Tuning a nanobody against a PadR family regulator

The target is a PadR family transcriptional regulator from unclassified Theionarchaea, possibly just one domain of it: MRNEETGGDPKFEKNLISGIISLILLAITEKSKEPLYGYRIWKEMEARENGKVSLKQGTIYPVLRTLQKEGLLESEIRASESGPARKYYWITAKGKGTLKIWKESWYNTRDFVESILGGETHE

The starting nanobody, numbered sequentially along its chain: QVQLQESGGGLVQAGGSLRLSCAASGSISISSAMGWYRQAPGKEREFVAAISWKGTTVYADSVKGRFTISRDNAKNTVYLQMNSLKPEDTAVYYCAVLAFFRPEVDYWGQGTQVTVSS

Predicted starting complex, target first:
């Protein structure tokens, strides 16, 4: 594990992302026009982190199951032409509403942090 | 600790209205979302509505257009105005404080019975 100054430490980034992982996964499914399976969801997250993988692929599946159990996502097992069946996820109406509330909380937090750091205030 | 006290439940005829209240006490974050869930006999507890501190709302499809959630932040109180009630709305209604960035509920109320007769 590489250990550097604050901001480049993989352990620090993992802790930060894990606190908002439900927000991230729900947003990825909301932006998608089609149902997504778990690996594809993880690849979308990895691409947005510029190849930095703060969380291992396997860590998202318990979160996806919880989001589905709580009704924010629905899922369906679908056959594949050449491989094992895959569990696909898509956002529900409850999920979309919850995402609106979580986005509000995120933007409030972002604006607060930026106001302390001397950045522009967004509202 | 957070305590939630629901009130306003009761018996009402189909087509009627009820207004539920939930007063929260204790240490609640001012940015916490609050909501309502319900549980009919023999069924799992289901989501009804939620409202953020700033007033952003979300409703289950089954109640959209008939129920209105609101809150009074100065009183730490959330309300559910239930109009055009149907027998299928019969349930114990639970007030909830919702977690940030997690789908689970942080705190539950004790529940209040709503019974809609035909």
């Amino acid at each position: 594990m590489r250990n550097e100054e604050t901001g480049g430490d993989p352990k620090f980034e993992k802790n930060l992302i894990s606190g908002i992982i439900s927000l991230i996964l729900l947003a990825i499914t909301e932006k998608s026009k089609e149902p997504l399976y778990g690996y594809r969801i993880w690849k979308e997250m990895e691409a947005r982190e510029n190849g930095k993988v703060s969380l291992k692929q396997g860590t998202i599946y318990p979160v996806l199951r919880t989001l589905q159990k709580e009704g924010l996502l629905e899922s369906e097992i679908r056959a594949s032409e050449s491989g094992p069946a895959r569990k696909y996820y898509w956002i529900t109406a409850k999920g979309k509403g919850t995402l609106k509330i979580w986005k509000e909380s995120w933007y409030n937090t972002r604006d607060f942090v930026e106001s302390i750091l001397g950045g522009e205030t967004h509202e | 600790q957070v305590q939630l006290q629901e009130s306003g439940g009761g018996l009402v005829q189909a087509g009627g209205s009820l207004r539920l209240s939930c007063a929260a006490s204790g240490s609640i974050s001012i940015s916490s979302a609050m909501g309502w869930y319900r549980q009919a006999p023999g069924k799992e507890r289901e989501f009804v509505a939620a409202i953020s501190w700033k007033g952003t709302t979300v409703y289950a499809d089954s109640v959209k257009g008939r129920f209105t959630i609101s809150r009074d932040n100065a009183k730490n109180t959330v309300y559910l105005q239930m109009n055009s009630l149907k027998p299928e709305d019969t349930a114990v209604y639970y007030c909830a404080v919702l977690a940030f960035f997690r789908p689970e509920v942080d705190y539950w109320g004790q529940g209040t019975q709503v019974t809609v007769s035909s």

None of these binders has been made or tested, so every structure and binding effect is a prediction.

Round 1 makes F101R+R102Y in the binder's CDR3. Phe101 nestles among the target's Ile20, Leu23, Trp102, Ser105 and Trp106, while Arg102 only grazes its Ser22 and Trp102. Does this improve on the reference, for now the starting design?

Result: No, predicted binding declines sharply, and no reliable pose emerges. Burying a charge in that greasy pocket is the likely cost, though the tyrosine may contribute.

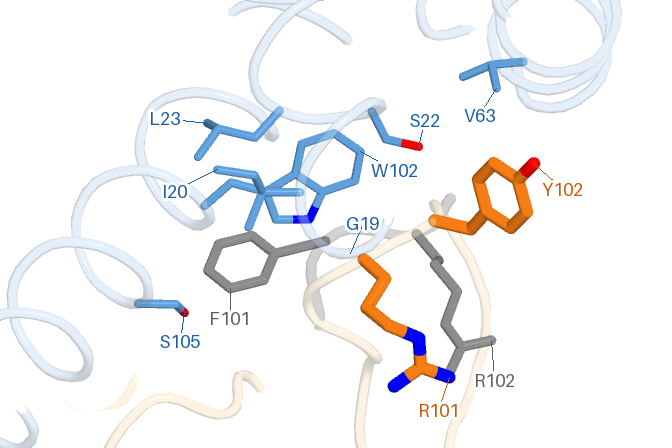
F101R+R102Y near the target's Ile20, Leu23 and Trp102, with old side chains gray, new ones orange and target residues blue. The close-ups each come from a single predicted structure, whose polar contacts are dashed; some don't hold up in repeat predictions, and the text doesn't count them.

Round 2 makes K54G+V58N in CDR2. Lys54 lies against the target's Glu104 and hydrogen bonds to its Asn108, and Val58 rests on its Gly97. What is the effect on binding?

Result: Positive, by prediction, and this becomes the reference. Gly54 hydrogen bonds to Glu104 through its backbone. Asn58 stays on Gly97 and adds a hydrogen bond to the target's Lys94 backbone. Both bonds plausibly help anchor the loop, but the credit cannot be divided.

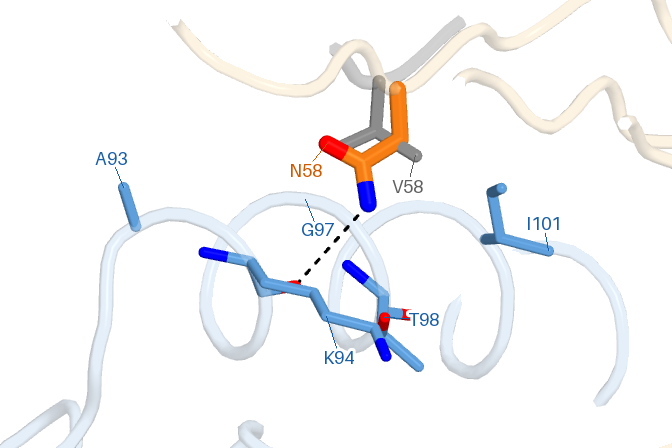
V58N beside the target's Lys94, Gly97 and Thr98.

Round 3 makes A50G+P103R. Ala50 in CDR2 brushes the target's Ile101, and Pro103 in CDR3 sits against its Thr66, Leu67, Glu70, Leu72 and Trp102. Does the pair weaken the binder's hold?

Result: Yes, the predicted hold is greatly reduced, with no dependable pose. A long, charged arginine probably fits poorly where compact proline sat, even with Glu70 nearby, and the glycine may also loosen CDR2.

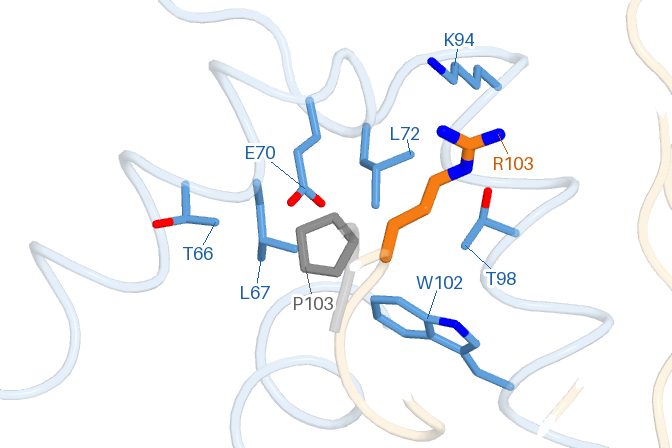
P103R among the target's Thr66, Leu67, Glu70, Leu72 and Trp102.

Round 4 makes G55N, at a CDR2 glycine that only skims the target's Glu104. Does binding improve over the reference?

Result: No, predicted binding is on a par, and Gly55 stays. The asparagine finds no lasting partner on the target, so it seems to have little to offer.

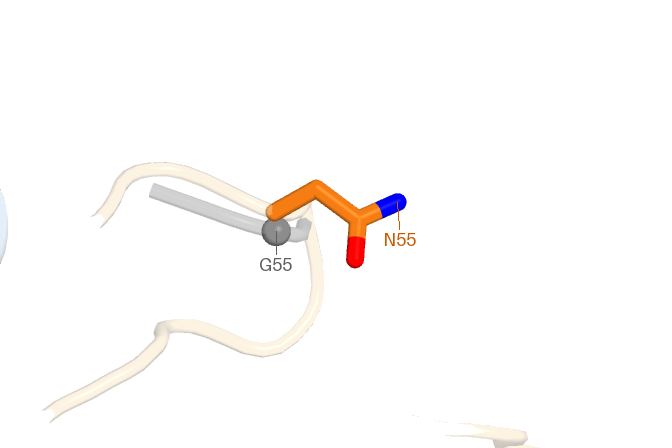
G55N, with no target residue close enough to draw.

Round 5 makes V105P, at a CDR3 valine with no stable contact of its own. What does this do to binding?

Result: The predicted effect is negative. Pro105 grazes the target's Glu70, and the binder's Glu104 now presses against that same residue. Proline may bend the loop so that two acids crowd each other.

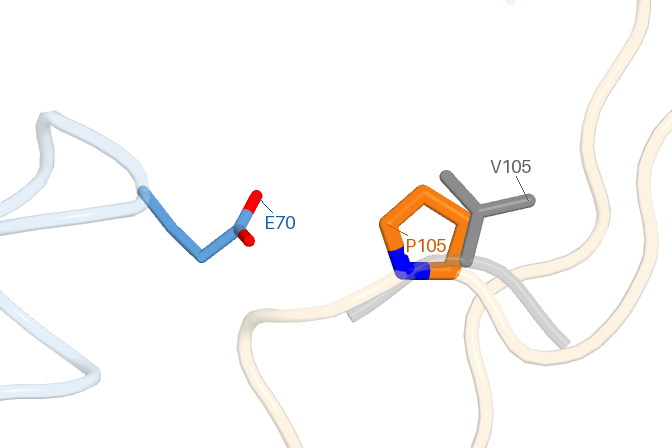
V105P near the target's Glu70.

Round 6 makes A50V+F101V. Ala50 lightly touches the target's Ile101. Phe101 fills its pocket and, in the current reference, also makes a backbone hydrogen bond to the target's Ser22. Is the hold reduced?

Result: No, the modelled hold is about the same, and the reference stands. Val50 packs against Ile101, while Val101 keeps only the target's Ile20, Leu23 and Trp102. The binder's Pro103 leaves Thr66 and Leu72, but its Ser31 gains hydrogen bonds to Ser105 and Thr109, and its Phe100 reaches Trp106. Gains and losses appear to cancel.

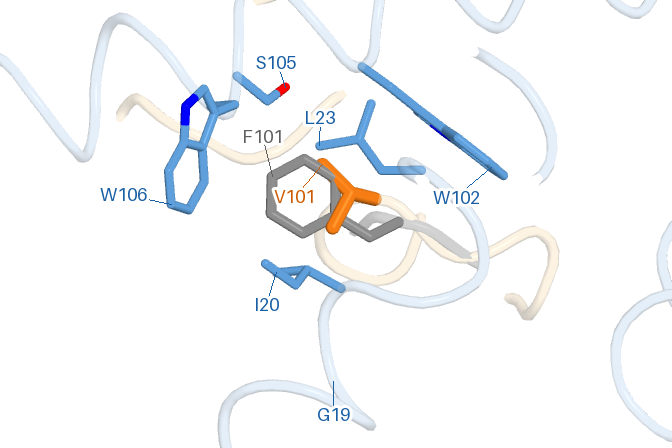
F101V facing the target's Ile20, Leu23, Trp102 and Trp106.

Round 7 makes F101I alone, replacing the ring that spans the target's pocket from Ile20 to Trp106. Is binding any better?

Result: No, computed binding is comparable, so Phe101 stays. Like valine, isoleucine touches the target's Ile20, Leu23 and Trp102. The binder's Pro103 again leaves Thr66 and Leu72, and its Ser31 backbone bonds to the target's Ser105. The pocket apparently accepts a hydrophobic side chain without a ring.

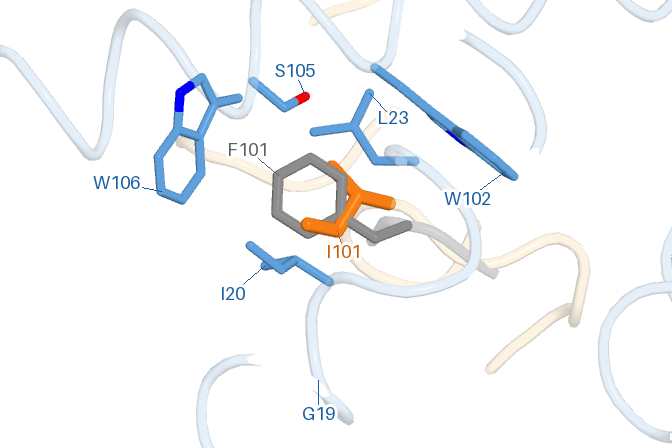
F101I facing the target's Ile20, Leu23, Trp102 and Trp106.

Round 8 makes P103L, at the proline lying on the target's patch around Leu67, Glu70 and Trp102. What is the effect?

Result: Strongly negative in the prediction, which settles on no trustworthy pose. This single mutation shows that hydrophobicity is not enough here. Proline's compact shape, or its restraint on the CDR3 backbone, probably matters, which would also fit the arginine result.

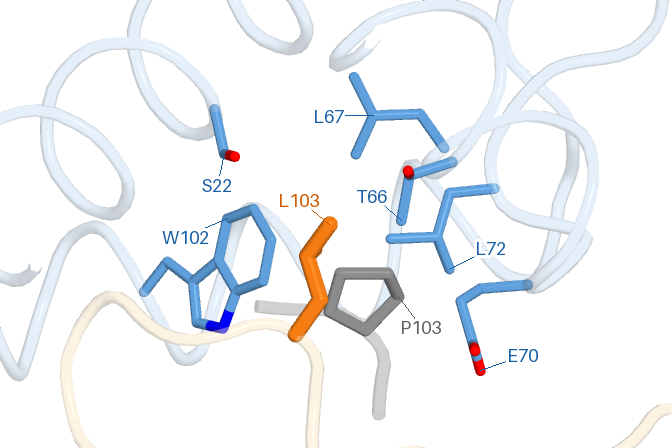
P103L among the target's Thr66, Leu67, Glu70, Leu72 and Trp102.

Round 9 makes G54D+F100L. The Gly54 backbone bonds to the target's Glu104, and Phe100 in CDR3 leans on its Ser105. Does the hold suffer?

Result: Yes, the expected hold is reduced. Asp54 puts a negative charge beside Glu104, and Leu100 only skims the target's Ser105 and Thr109. The binder's Ser31 gains bonds to those two residues, but its Ser52 loses Ile101 and Glu104, and its Phe47 loses Lys94. Repulsion pushing CDR2 away is a plausible cause, though the leucine may share the blame.

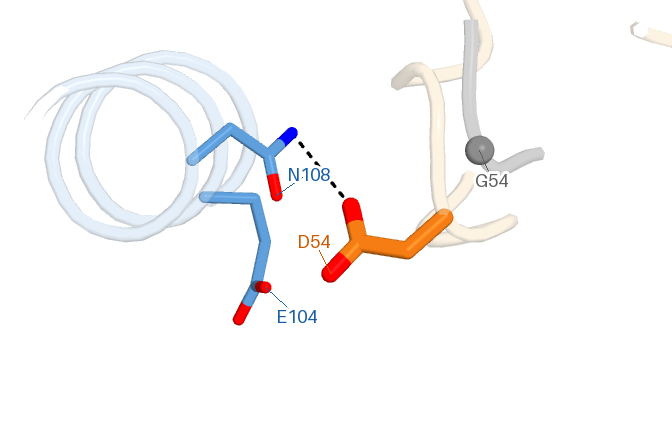
G54D near the target's Glu104 and Asn108.

Round 10 makes F101I+E104H, changing the pocket-filling phenylalanine and a CDR3 glutamate that brushes the target's Thr66. Does this bind better than the reference?

Result: No, predicted binding is level, and neither mutation is kept. The isoleucine now packs on the target's Gly19 and Trp102, and His104 still just brushes Thr66. The binder's Ser31 bonds to Ser105 and Thr109 and its Phe100 reaches Thr109, while its Pro103 loses Thr66 and Leu72. The glutamate seems dispensable.

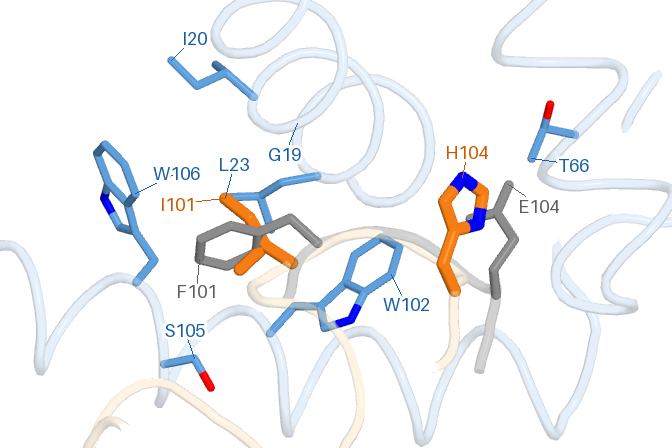
F101I+E104H with the target's Gly19, Thr66 and Trp102.

Round 11 makes F101H+R102S. Phe101 occupies the hydrophobic pocket, and Arg102 has only glancing contact with the target's Ser22 and Trp102. How does binding respond?

Result: The predicted effect is strongly negative, with no credible pose. Histidine keeps a ring but is polar, which probably suits the pocket badly. However, this round and the first both remove the binder's Arg102, so it may matter more than its light contacts suggest.

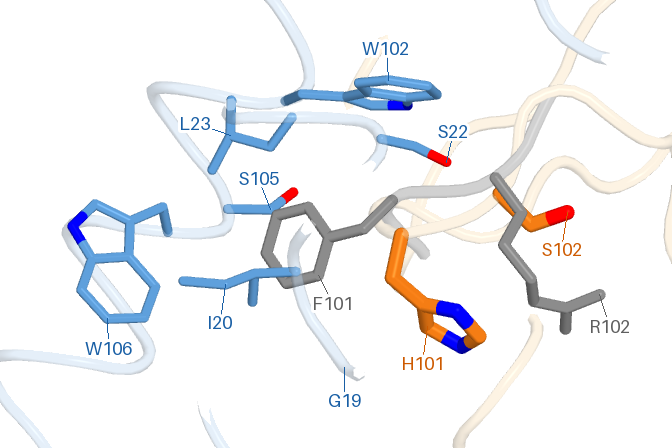
F101H+R102S near the target's Ile20, Ser22, Leu23 and Trp102.

Round 12 makes S52N+A99L. Ser52 in CDR2 packs on the target's Ile101 and hydrogen bonds to its Glu104, and Ala99 in CDR3 grazes its Trp102. Does this loosen the hold?

Result: Yes, the computed hold is far weaker, and the pose becomes uncertain. Both mutations enlarge small residues close to the target's helix, so crowding at either site could be responsible.

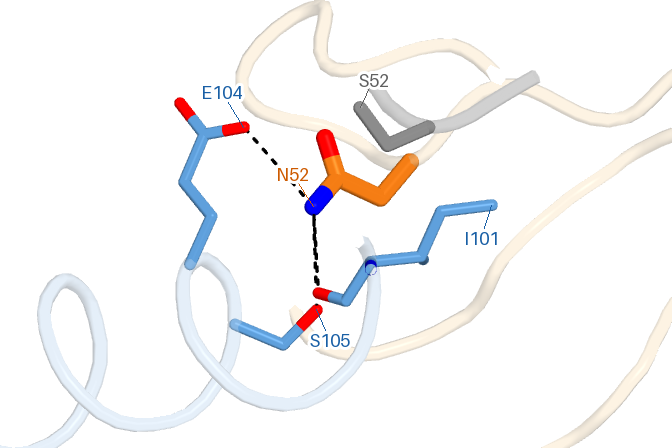
S52N beside the target's Ile101, Glu104 and Ser105.

Round 13 makes F101W, at the phenylalanine surrounded by the target's Ile20, Leu23, Trp102, Ser105 and Trp106. Does binding improve?

Result: No, modelled binding is on a par, and the reference is unchanged. Tryptophan keeps those packing partners, reaches the target's Thr109 and hydrogen bonds to its Trp102 backbone. The Ser22 bond disappears, and the binder's Phe100 loses Ser105. The pocket seems to have room for a larger ring without rewarding it.

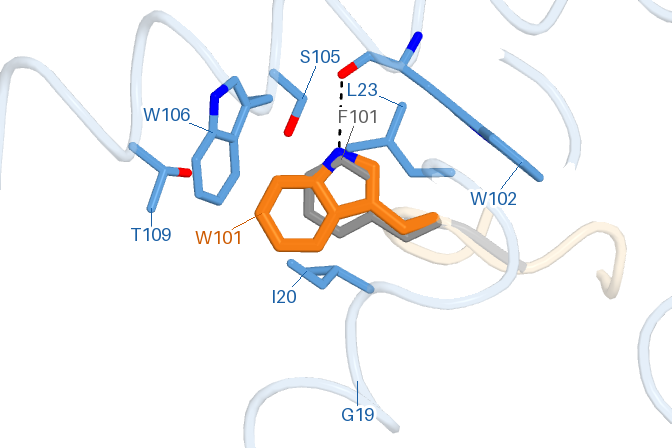
F101W among the target's Ile20, Leu23, Trp102, Trp106 and Thr109.

Round 14 makes A99Y+E104D in CDR3, where Ala99 lightly touches the target's Trp102 and the binder's Glu104 lightly touches Thr66. What is the effect on binding?

Result: Strongly negative, as predicted by the modelling. Tyr99 makes no lasting target contact, Asp104 sits close to the like charge of the target's Glu70, and the binder's Pro103 loses Leu72. Repulsion, a loop distorted by the bulky tyrosine, or both could explain it.

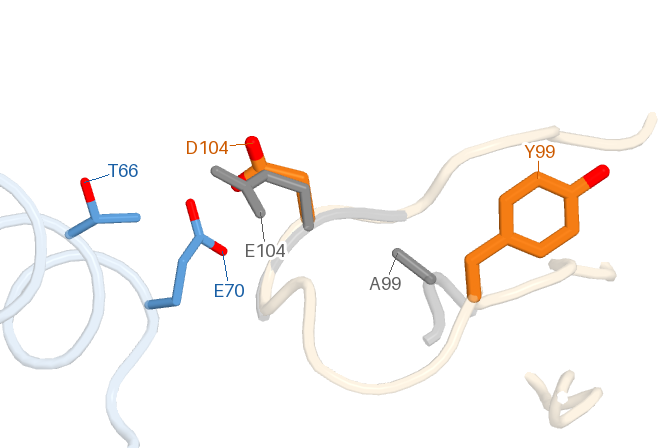
A99Y+E104D with the target's Thr66 and Glu70.

Round 15 makes A33L+S52D. Ala33 in CDR1 skims the target's Ile101, while Ser52 packs on it and bonds to the target's Glu104. Is the hold diminished?

Result: Yes, the predicted hold drops steeply, leaving no reliable pose. Aspartate would replace a hydrogen bond donor with a negative charge facing Glu104, and leucine may crowd Ile101. Either could be enough.

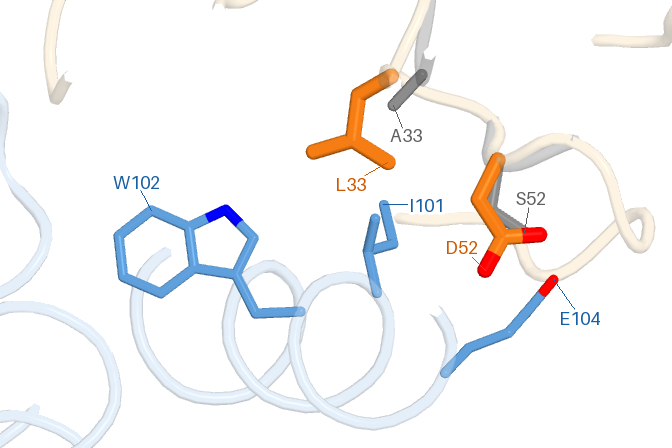
A33L+S52D laid onto the reference pose, near the target's Ile101, Trp102 and Glu104.

Round 16 makes L98W, at a CDR3 leucine with no persistent target contact. Does this improve on the reference?

Result: Yes, predicted binding improves, and this is the new reference. Trp98 has no persistent contact either. Elsewhere, the binder's framework Tyr37 gains a hydrogen bond to the target's Lys94, its Phe100 reaches Thr109 and its Glu104 packs on Thr66, while its Pro103 loses Leu72. The benefit looks indirect, perhaps through support of the loop.

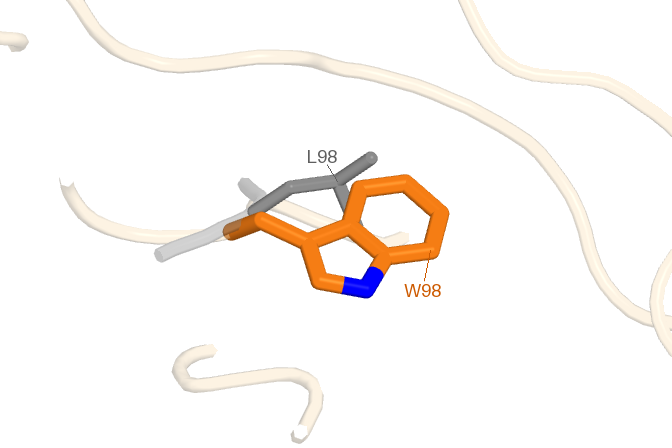
L98W, with no target residue near enough to draw.

Round 17 makes A50P+G54D in CDR2. Ala50 brushes the target's Ile101, and the Gly54 backbone bonds to its Glu104. What happens to binding?

Result: The computed effect is strongly negative, and no convincing pose remains. Aspartate would again bring a like charge toward Glu104, and proline may disrupt the strand leading into the loop.

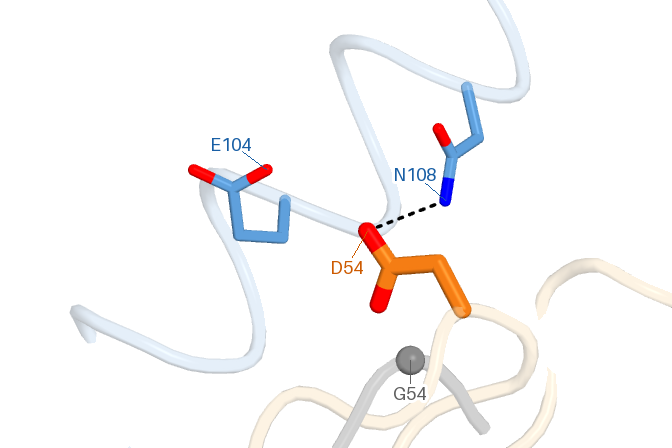
G54D beside the target's Glu104 and Asn108.

Round 18 makes F100Q+D106A in CDR3. Phe100 lies on the target's Ser105 and Thr109, and Asp106 has no stable target contact. Does the pair reduce the hold?

Result: No, the predicted hold becomes firmer, and both mutations are kept. Gln100 hydrogen bonds to Ser105 and Thr109, Ala106 stays out of contact, and the binder's Glu104 stops packing on Thr66. An amide plausibly suits two hydroxyls better than a hydrophobic side chain does, although D106A may also contribute.

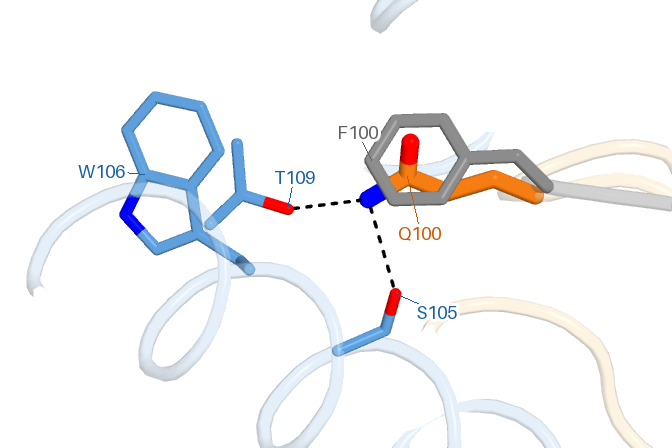
F100Q near the target's Ser105, Trp106 and Thr109.

The best design carries K54G+V58N+L98W+F100Q+D106A. It is predicted to bind far better than the start, with a confidently modelled interface: QVQLQESGGGLVQAGGSLRLSCAASGSISISSAMGWYRQAPGKEREFVAAISWGGTTNYADSVKGRFTISRDNAKNTVYLQMNSLKPEDTAVYYCAVWAQFRPEVAYWGQGTQVTVSS

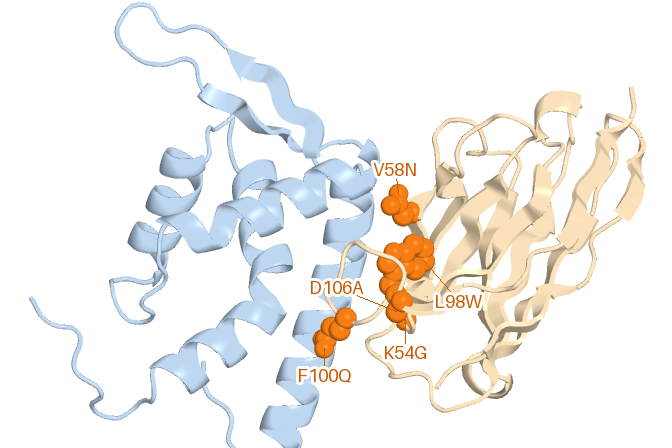
The whole final complex, target pale blue and binder pale orange, with side chains that differ from the start as orange spheres.

So what does this target want? The predictions favor two CDR3 anchors around the target's Trp102. Binder position 101 takes a hydrophobic side chain in the pocket shared with Ile20, Leu23 and Trp106, where phenylalanine, isoleucine and tryptophan fare alike. Position 103 is stricter, favoring proline against the target's Leu67, Glu70 and Leu72.

Around these anchors, the predictions favor hydrogen bonding. The binder's Ser52, Thr56 and Gly54 backbone converge on the target's Glu104, with the first two also packing on Ile101. Its Tyr37 and Asn58 bond to Lys94, with Phe47 packed alongside, and its Gln100 pairs with Ser105 and Thr109. Tryptophan at binder position 98 appears to help from outside the interface.

The predictions argue against replacing Pro103 or putting proline at binder position 105. More tentatively, since these mutations came in pairs, they disfavor polar or charged residues at binder position 101, losing Arg102, extra bulk at 33, 52 or 99, and aspartates facing the target's Glu104 or Glu70.